# Mutating a minibinder against a Serratia winged helix protein

The target is a winged helix-turn-helix domain-containing protein from Serratia, possibly a single domain of it.

Target sequence: MMTDSREEKLYGFIINGNVQLDIANRRLSRFYSPTEKSALFAYVMLNKTMLQLLIYLLENACRNEISSKEDILRHLWDEQEDFSSNQRLWQVMKELKLKLKAIELPSDFIVSIKGKGYSVKEYSIVALFYK

Starting binder sequence: DKLPVVVFSSSPELAEEILEKIEEEDLTEEEIIELAKEIAKKYGIKEVPIKIGKRIIRIPVRVQ

Backbone model:
Amino acid sequence: MMTDSREEKLYGFIINGNVQLDIANRRLSRFYSPTEKSALFAYVMLNKTMLQLLIYLLENACRNEISSKEDILRHLWDEQEDFSSNQRLWQVMKELKLKLKAIELPSDFIVSIKGKGYSVKEYSIVALFYK
Amino acid sequence: DKLPVVVFSSSPELAEEILEKIEEEDLTEEEIIELAKEIAKKYGIKEVPIKIGKRIIRIPVRVQ
């Protein structure tokens, strides 16, 4: 899906049918099965950097593309790969993975692929657009 | 290195209000508990489960 959709604005994603990313509110939510009496949702909030990283990873996953470290660094910070920028990416990735784990996505949801970058494991990912 | 905070609720508005305050302020666990009680009273919700890191704290709320 091109980010330059002429009449569509990306507002979120549904992951694995039970987790929703709300971009405007920087919020991940998970709903639980109807077998629970009170239909509760679990909520976490992302900061701007974690949100931008997650959007980028999910967009590439929708296109079956790996997100290279070079491209991630350019997208997030307009930076070249070096020790300092790699450390920043590693820290943000670590924090993002903790939030995803807290909302009960599998620990291997984001996979590091040696020599290539990062991808999202094969899950159902549906992009959500305004009309 | 902050521990993730998860709010469990049937009300997205309650959860958002709690999480926004936590993101804006550097709150201790005790302050998070008191914040959740105040907001839950406003919404008429008797219990707010909150997960901090791996621990789940069920916050009882007195309702009228």

All structures and binding outcomes here come from computation rather than experiment.

## P12I/E23D

Problem: How does P12I/E23D, in the binder's first helix, compare with the baseline, the best design so far (initially the starting sequence)?

Solution: It ranks worse and is dropped. Ile12 keeps proline's contact with target Tyr43 and adds Arg27. The shorter Asp23 pairs with target Arg26 instead of Lys99, and both it and binder Glu20 lose touch with target Met45. That lost packing may matter, but neither mutation is tested alone.

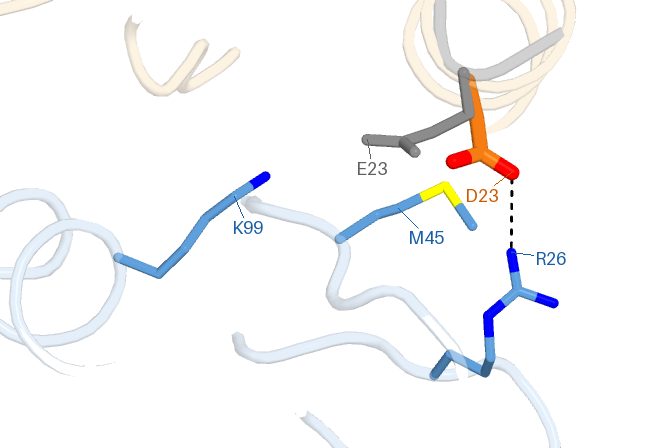
E23D near target Arg26, Met45 and Lys99, with the old side chain gray, the new one orange and target residues blue. In every panel, a dashed line is a polar contact in that particular model; the text goes by what most predictions agree on, which may be fewer bonds.

## V6T/P12D

Problem: What follows from V6T/P12D, in the binder's first strand and helix?

Solution: Computed binding falls sharply. In the baseline, Val6 rests against target Ala42, Val44 and Ala102, and Pro12 against target Tyr43. The mutant cannot be placed reliably, perhaps because both mutations bring polar groups into hydrophobic contacts.

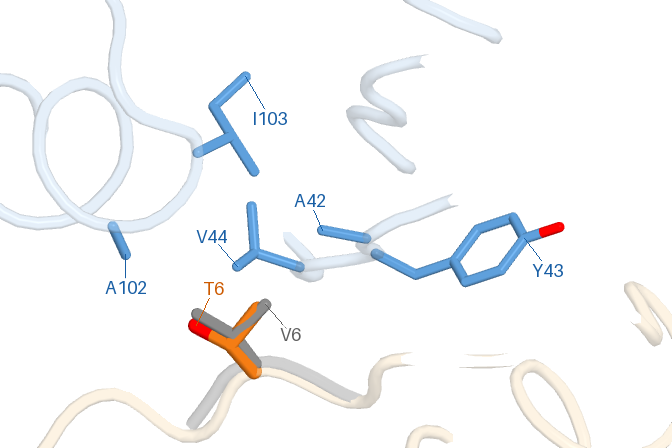
V6T with target Ala42, Tyr43, Val44, Ala102 and Ile103.

## V6T/S11N

Problem: What if V6T accompanies the loop mutation S11N?

Solution: This mutant also ranks far worse, and its position on the target is uncertain. Binder Ser11 only grazes target Tyr43, so suspicion falls on the shared V6T, which swaps a methyl for a hydroxyl at a nonpolar site.

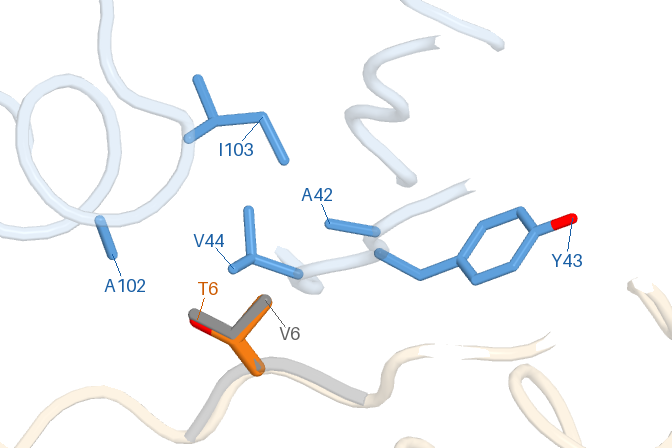
V6T beside target Ala42, Val44 and Ala102.

## F8L

Problem: How does F8L, in the binder's first strand, fare?

Solution: Computed binding goes up, and F8L joins the baseline. Phe8 lies against target Tyr32 and Ala42, whereas Leu8 contacts Leu40 and Ala42. The smaller, more flexible hydrophobe may fit this strand surface better.

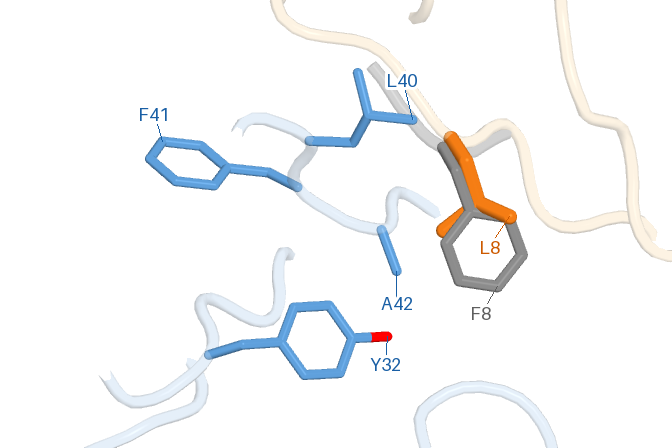
F8L among target Tyr32, Leu40, Phe41 and Ala42.

## V6Y

Problem: What does the strand mutation V6Y do?

Solution: It is predicted to be strongly deleterious, leaving no dependable binding mode. Binder Val6 nestles between target Ala42 on a strand and Ala102 on a helix. Together with the threonine mutants, this suggests a site needing something both compact and nonpolar.

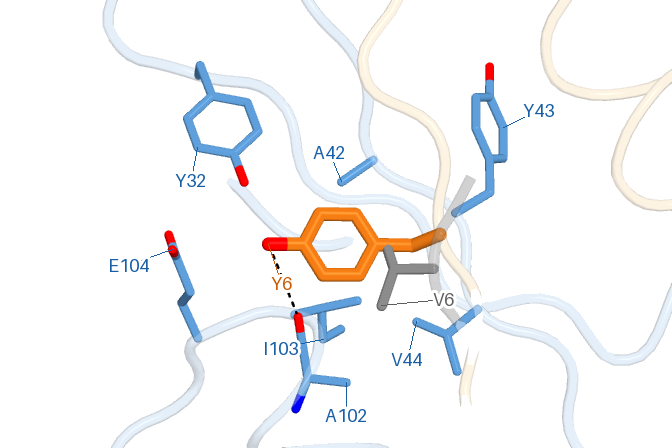
V6Y with target residues including Tyr32, Ala42, Val44 and Ala102.

## D1N

Problem: Does D1N, which removes a charge at the binder's N-terminus, matter?

Solution: It is predicted to be neutral, so the baseline stands. Asp1 forms a salt bridge with target Lys94, while Asn1 merely brushes Gln91 and Glu95. The bridge apparently contributes little, as is common at flexible chain ends.

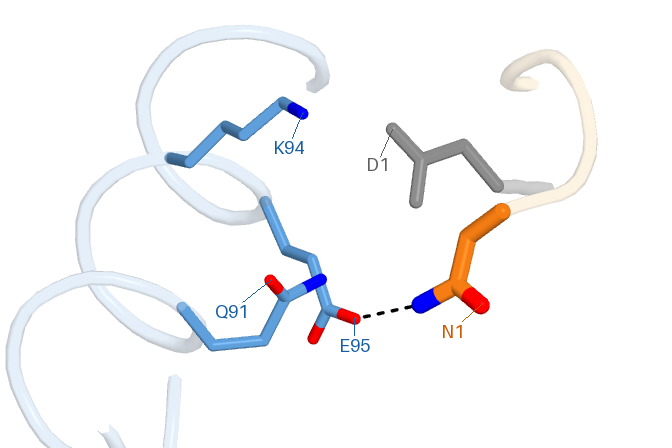
D1N near target Gln91, Lys94 and Glu95.

## D1E

Problem: What about lengthening that side chain with D1E?

Solution: Computed binding hardly moves, and Asp1 stays. Binder Glu1 retains the bridge to target Lys94 and adds a hydrogen bond to Gln91, showing that an extra contact need not improve a design.

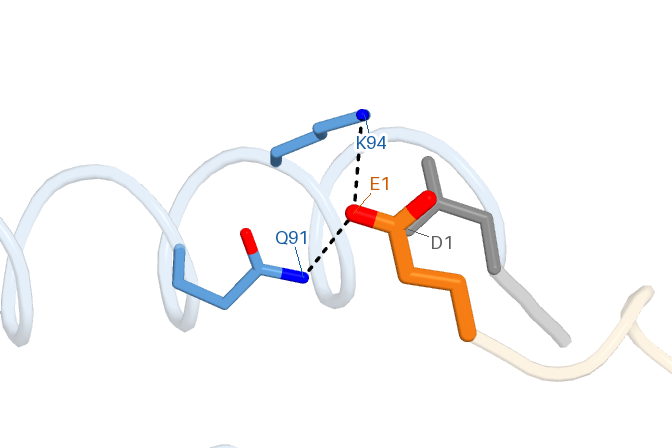
D1E near target Gln91 and Lys94.

## S11N/Y43F

Problem: How does S11N/Y43F rank, given that this Tyr43 is the binder's own, in its second helix?

Solution: It ranks worse. Asn11, like serine, skims target Tyr43, and neither ring at binder position 43 has a consistent target contact. The contacts do not explain the decline.

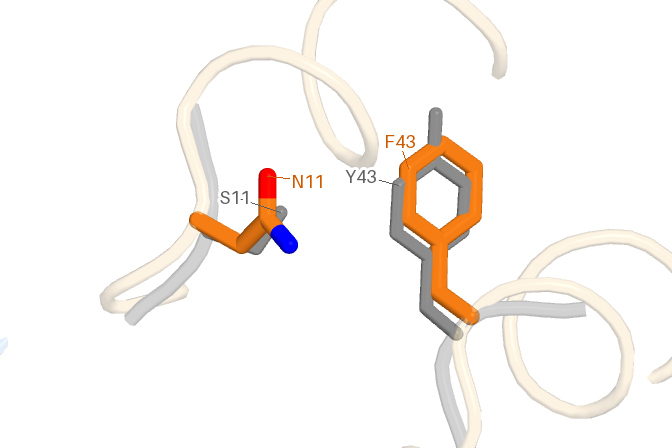
S11N/Y43F, with no target residue close enough to draw.

## V6M/V7I

Problem: What comes of enlarging adjacent strand residues with V6M/V7I?

Solution: The model finds this mutant much less likely to bind and cannot settle on a placement. Baseline Val7 hydrogen-bonds to target Tyr43 backbone to backbone, which isoleucine could also do. Methionine crowding Val6's site at target Ala42 and Ala102 is therefore a plausible, though unisolated, cause.

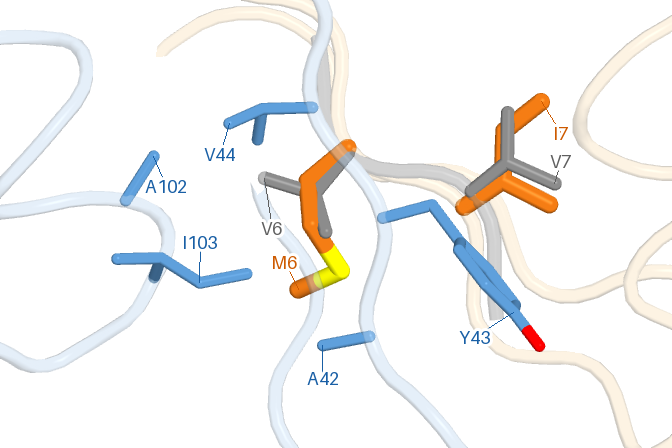
V6M/V7I beside target Ala42, Tyr43, Val44 and Ala102.

## V5I/E23Q

Problem: How does V5I/E23Q, spanning strand and helix, compare?

Solution: It ranks about level and is not kept. Binder position 5 stays at the fringe of target Tyr43 and Val44. Gln23 loses the Lys99 salt bridge but keeps target Met45, touches Asn47 and hydrogen-bonds to the Leu46 backbone. Binder Leu8 also reaches target Tyr32. These gains may offset the loss, or the bridge may matter little.

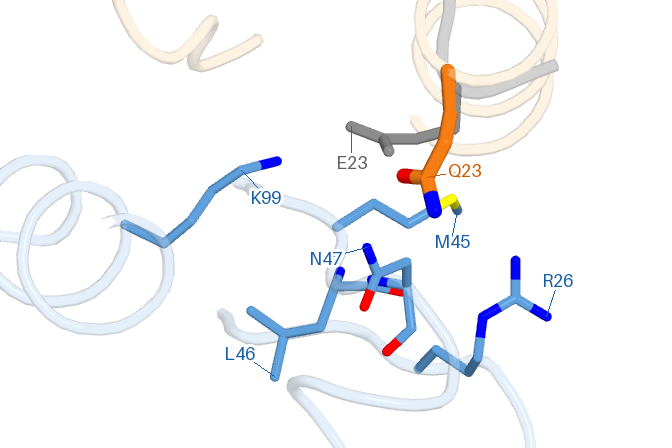
E23Q with target Arg26, Met45, Leu46, Asn47 and Lys99.

## S9N

Problem: What is the effect of S9N in the binder's first strand?

Solution: Computed binding goes down. Asn9 preserves serine's backbone pairing with target Phe41, adds hydrogen bonds to the Leu40 and Phe41 backbone, and touches Ala39. Elsewhere, binder Val6 reaches target Val44, and binder Asp1 bonds to target Gln91 but nears the like-charged Glu95. Binder Pro12 loses its packing on target Tyr43, suggesting that the larger side chain shifts the binder unfavorably.

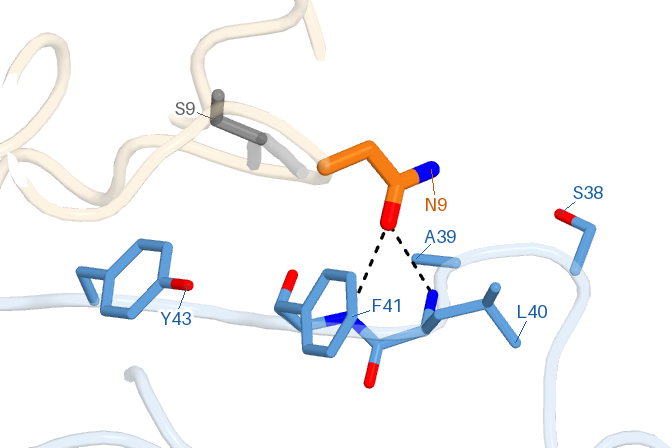
S9N alongside target Ala39, Leu40, Phe41 and Tyr43.

## A15M/L19F

Problem: How do the bulkier helix residues of A15M/L19F fare?

Solution: They rank far worse, with no trustworthy modelled complex. In the baseline, Ala15 sits against target Tyr43, and Leu19 covers target Tyr43, Val44 and Met45. Added bulk may keep the helix from seating on this strand.

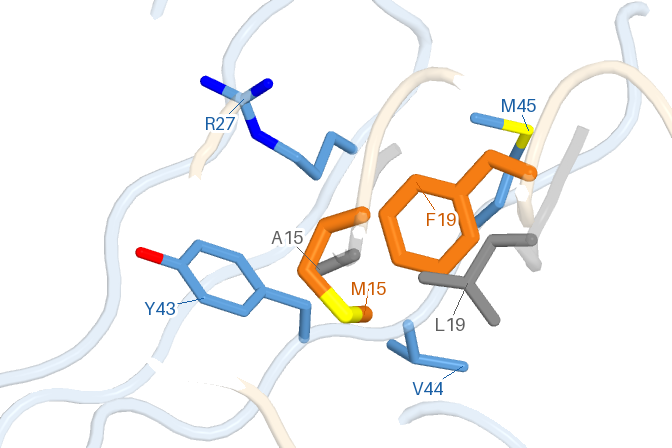
A15M/L19F laid onto the earlier design's pose, with target Arg27, Tyr43, Val44 and Met45.

## L19V

Problem: What happens with a smaller residue, L19V?

Solution: Computed binding drops steeply, and the docking becomes uncertain. Valine probably cannot match binder Leu19's reach across target Tyr43, Val44 and Met45, and its beta branching is less favorable in a helix. Hydrophobicity alone seems insufficient.

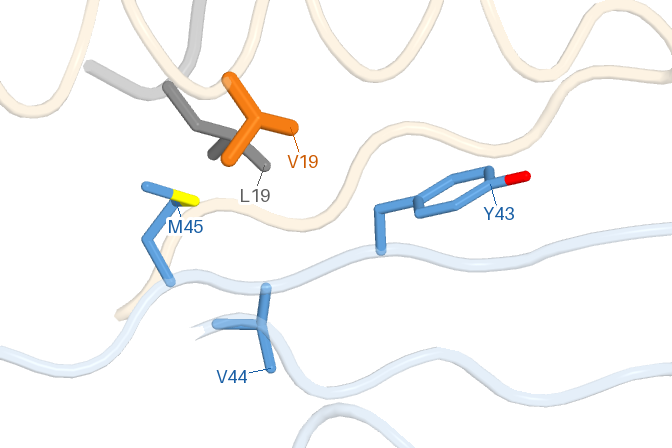
L19V facing target Tyr43, Val44 and Met45.

## A15L/L19I

Problem: What does A15L/L19I do to the same helix face?

Solution: The pair is predicted to be highly deleterious, again without a reliable placement. Binder Leu15 may crowd target Tyr43, while Ile19 has leucine's size but different branching. Their effects are inseparable, though all the position 19 mutants are consistent with a need for leucine's shape.

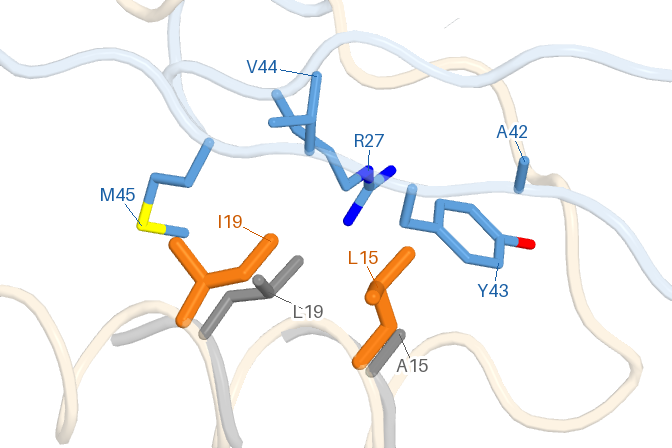
A15L/L19I laid onto the earlier design's pose, near target Arg27, Tyr43, Val44 and Met45.

## E16D/E20K

Problem: How does E16D/E20K, altering charged helix residues, rank?

Solution: It ranks better and becomes the baseline. Asp16 keeps the salt bridge to target Arg27 and now also packs against it. Lys20, like glutamate, leans on target Met45, and binder Val6 gains contact with target Val44. The shorter acid may allow closer seating, but neither mutation can be credited alone.

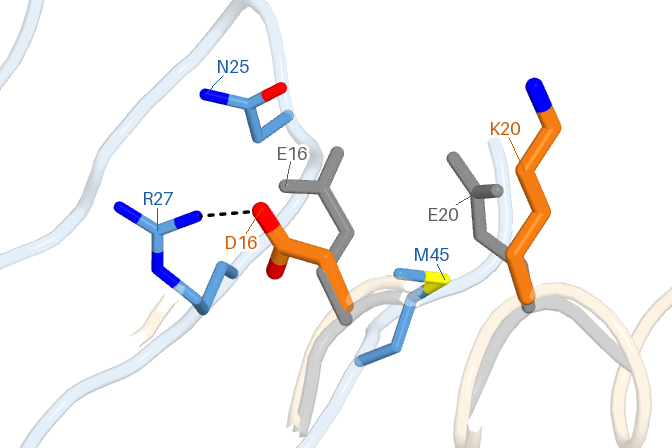
E16D/E20K with target Asn25, Arg27 and Met45.

## D1N/S11N

Problem: What does the loop pair D1N/S11N do on this baseline?

Solution: It is predicted to be beneficial, and both mutations are carried forward. Binder position 1 has no lasting target contact before or after, and position 11 still only grazes target Tyr43. Binder Leu8 gains packing against target Tyr32, but the mutated residues' own contacts offer no explanation. Neither mutation featured in an improvement earlier, so context may matter.

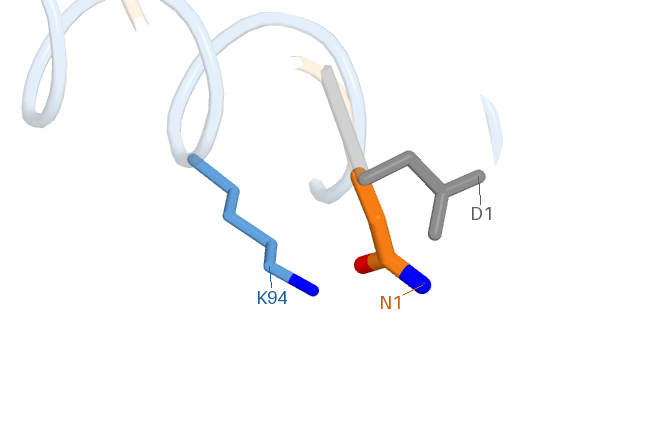
D1N near target Lys94.

## R62E

Problem: Does the charge reversal R62E, in the binder's C-terminal loop, matter?

Solution: Computed binding is essentially unchanged, and Arg62 stays. Neither side chain engages the target consistently, which probably explains the indifference.

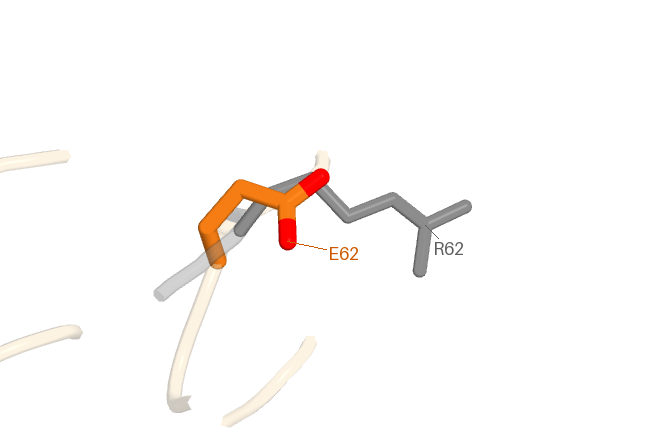
R62E, with no target residue near enough to draw.

## What this target wants from a binder

The best design carries D1N/F8L/S11N/E16D/E20K. It ranks far better than the start, with a confidently predicted interface.

Final binder sequence: NKLPVVVLSSNPELADEILKKIEEEDLTEEEIIELAKEIAKKYGIKEVPIKIGKRIIRIPVRVQ

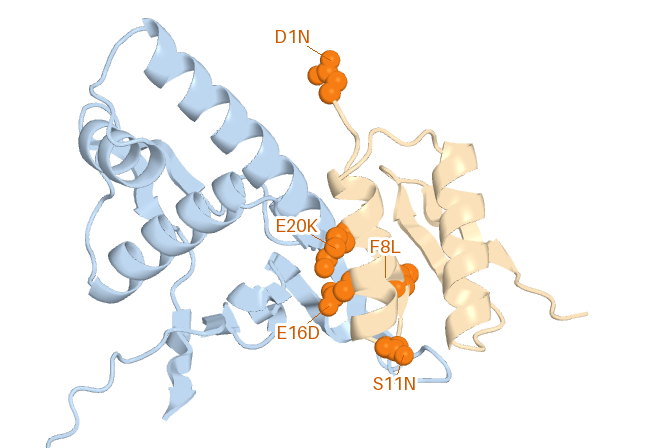
The final complex, with the target pale blue, the binder pale orange and side chains that differ from the start as orange spheres.

The predictions favor a binder strand that pairs with the target's, joining the backbones of binder Val7 and Ser9 to target Tyr43 and Phe41. Compact, nonpolar Val6 fits against target Ala42, Val44 and Ala102, with binder Pro4 nearby on target Leu98 and Ala102. Position 8 prefers leucine to phenylalanine beside target Tyr32 and Ala42, and position 9 prefers serine to asparagine.

On the binder's helix, the predictions favor keeping Pro12 and small Ala15 against target Tyr43, and Leu19 across target Tyr43, Val44 and Met45. An acid at position 16 pairs with target Arg27, while the long side chains of binder Lys20 and Glu23 rest on target Met45.

The predictions argue against polar or bulky residues at binder position 6, against replacing Leu19 and, less directly, against enlarging Ala15. Terminal charges and extra hydrogen bonds appear to offer little compared with a close hydrophobic fit.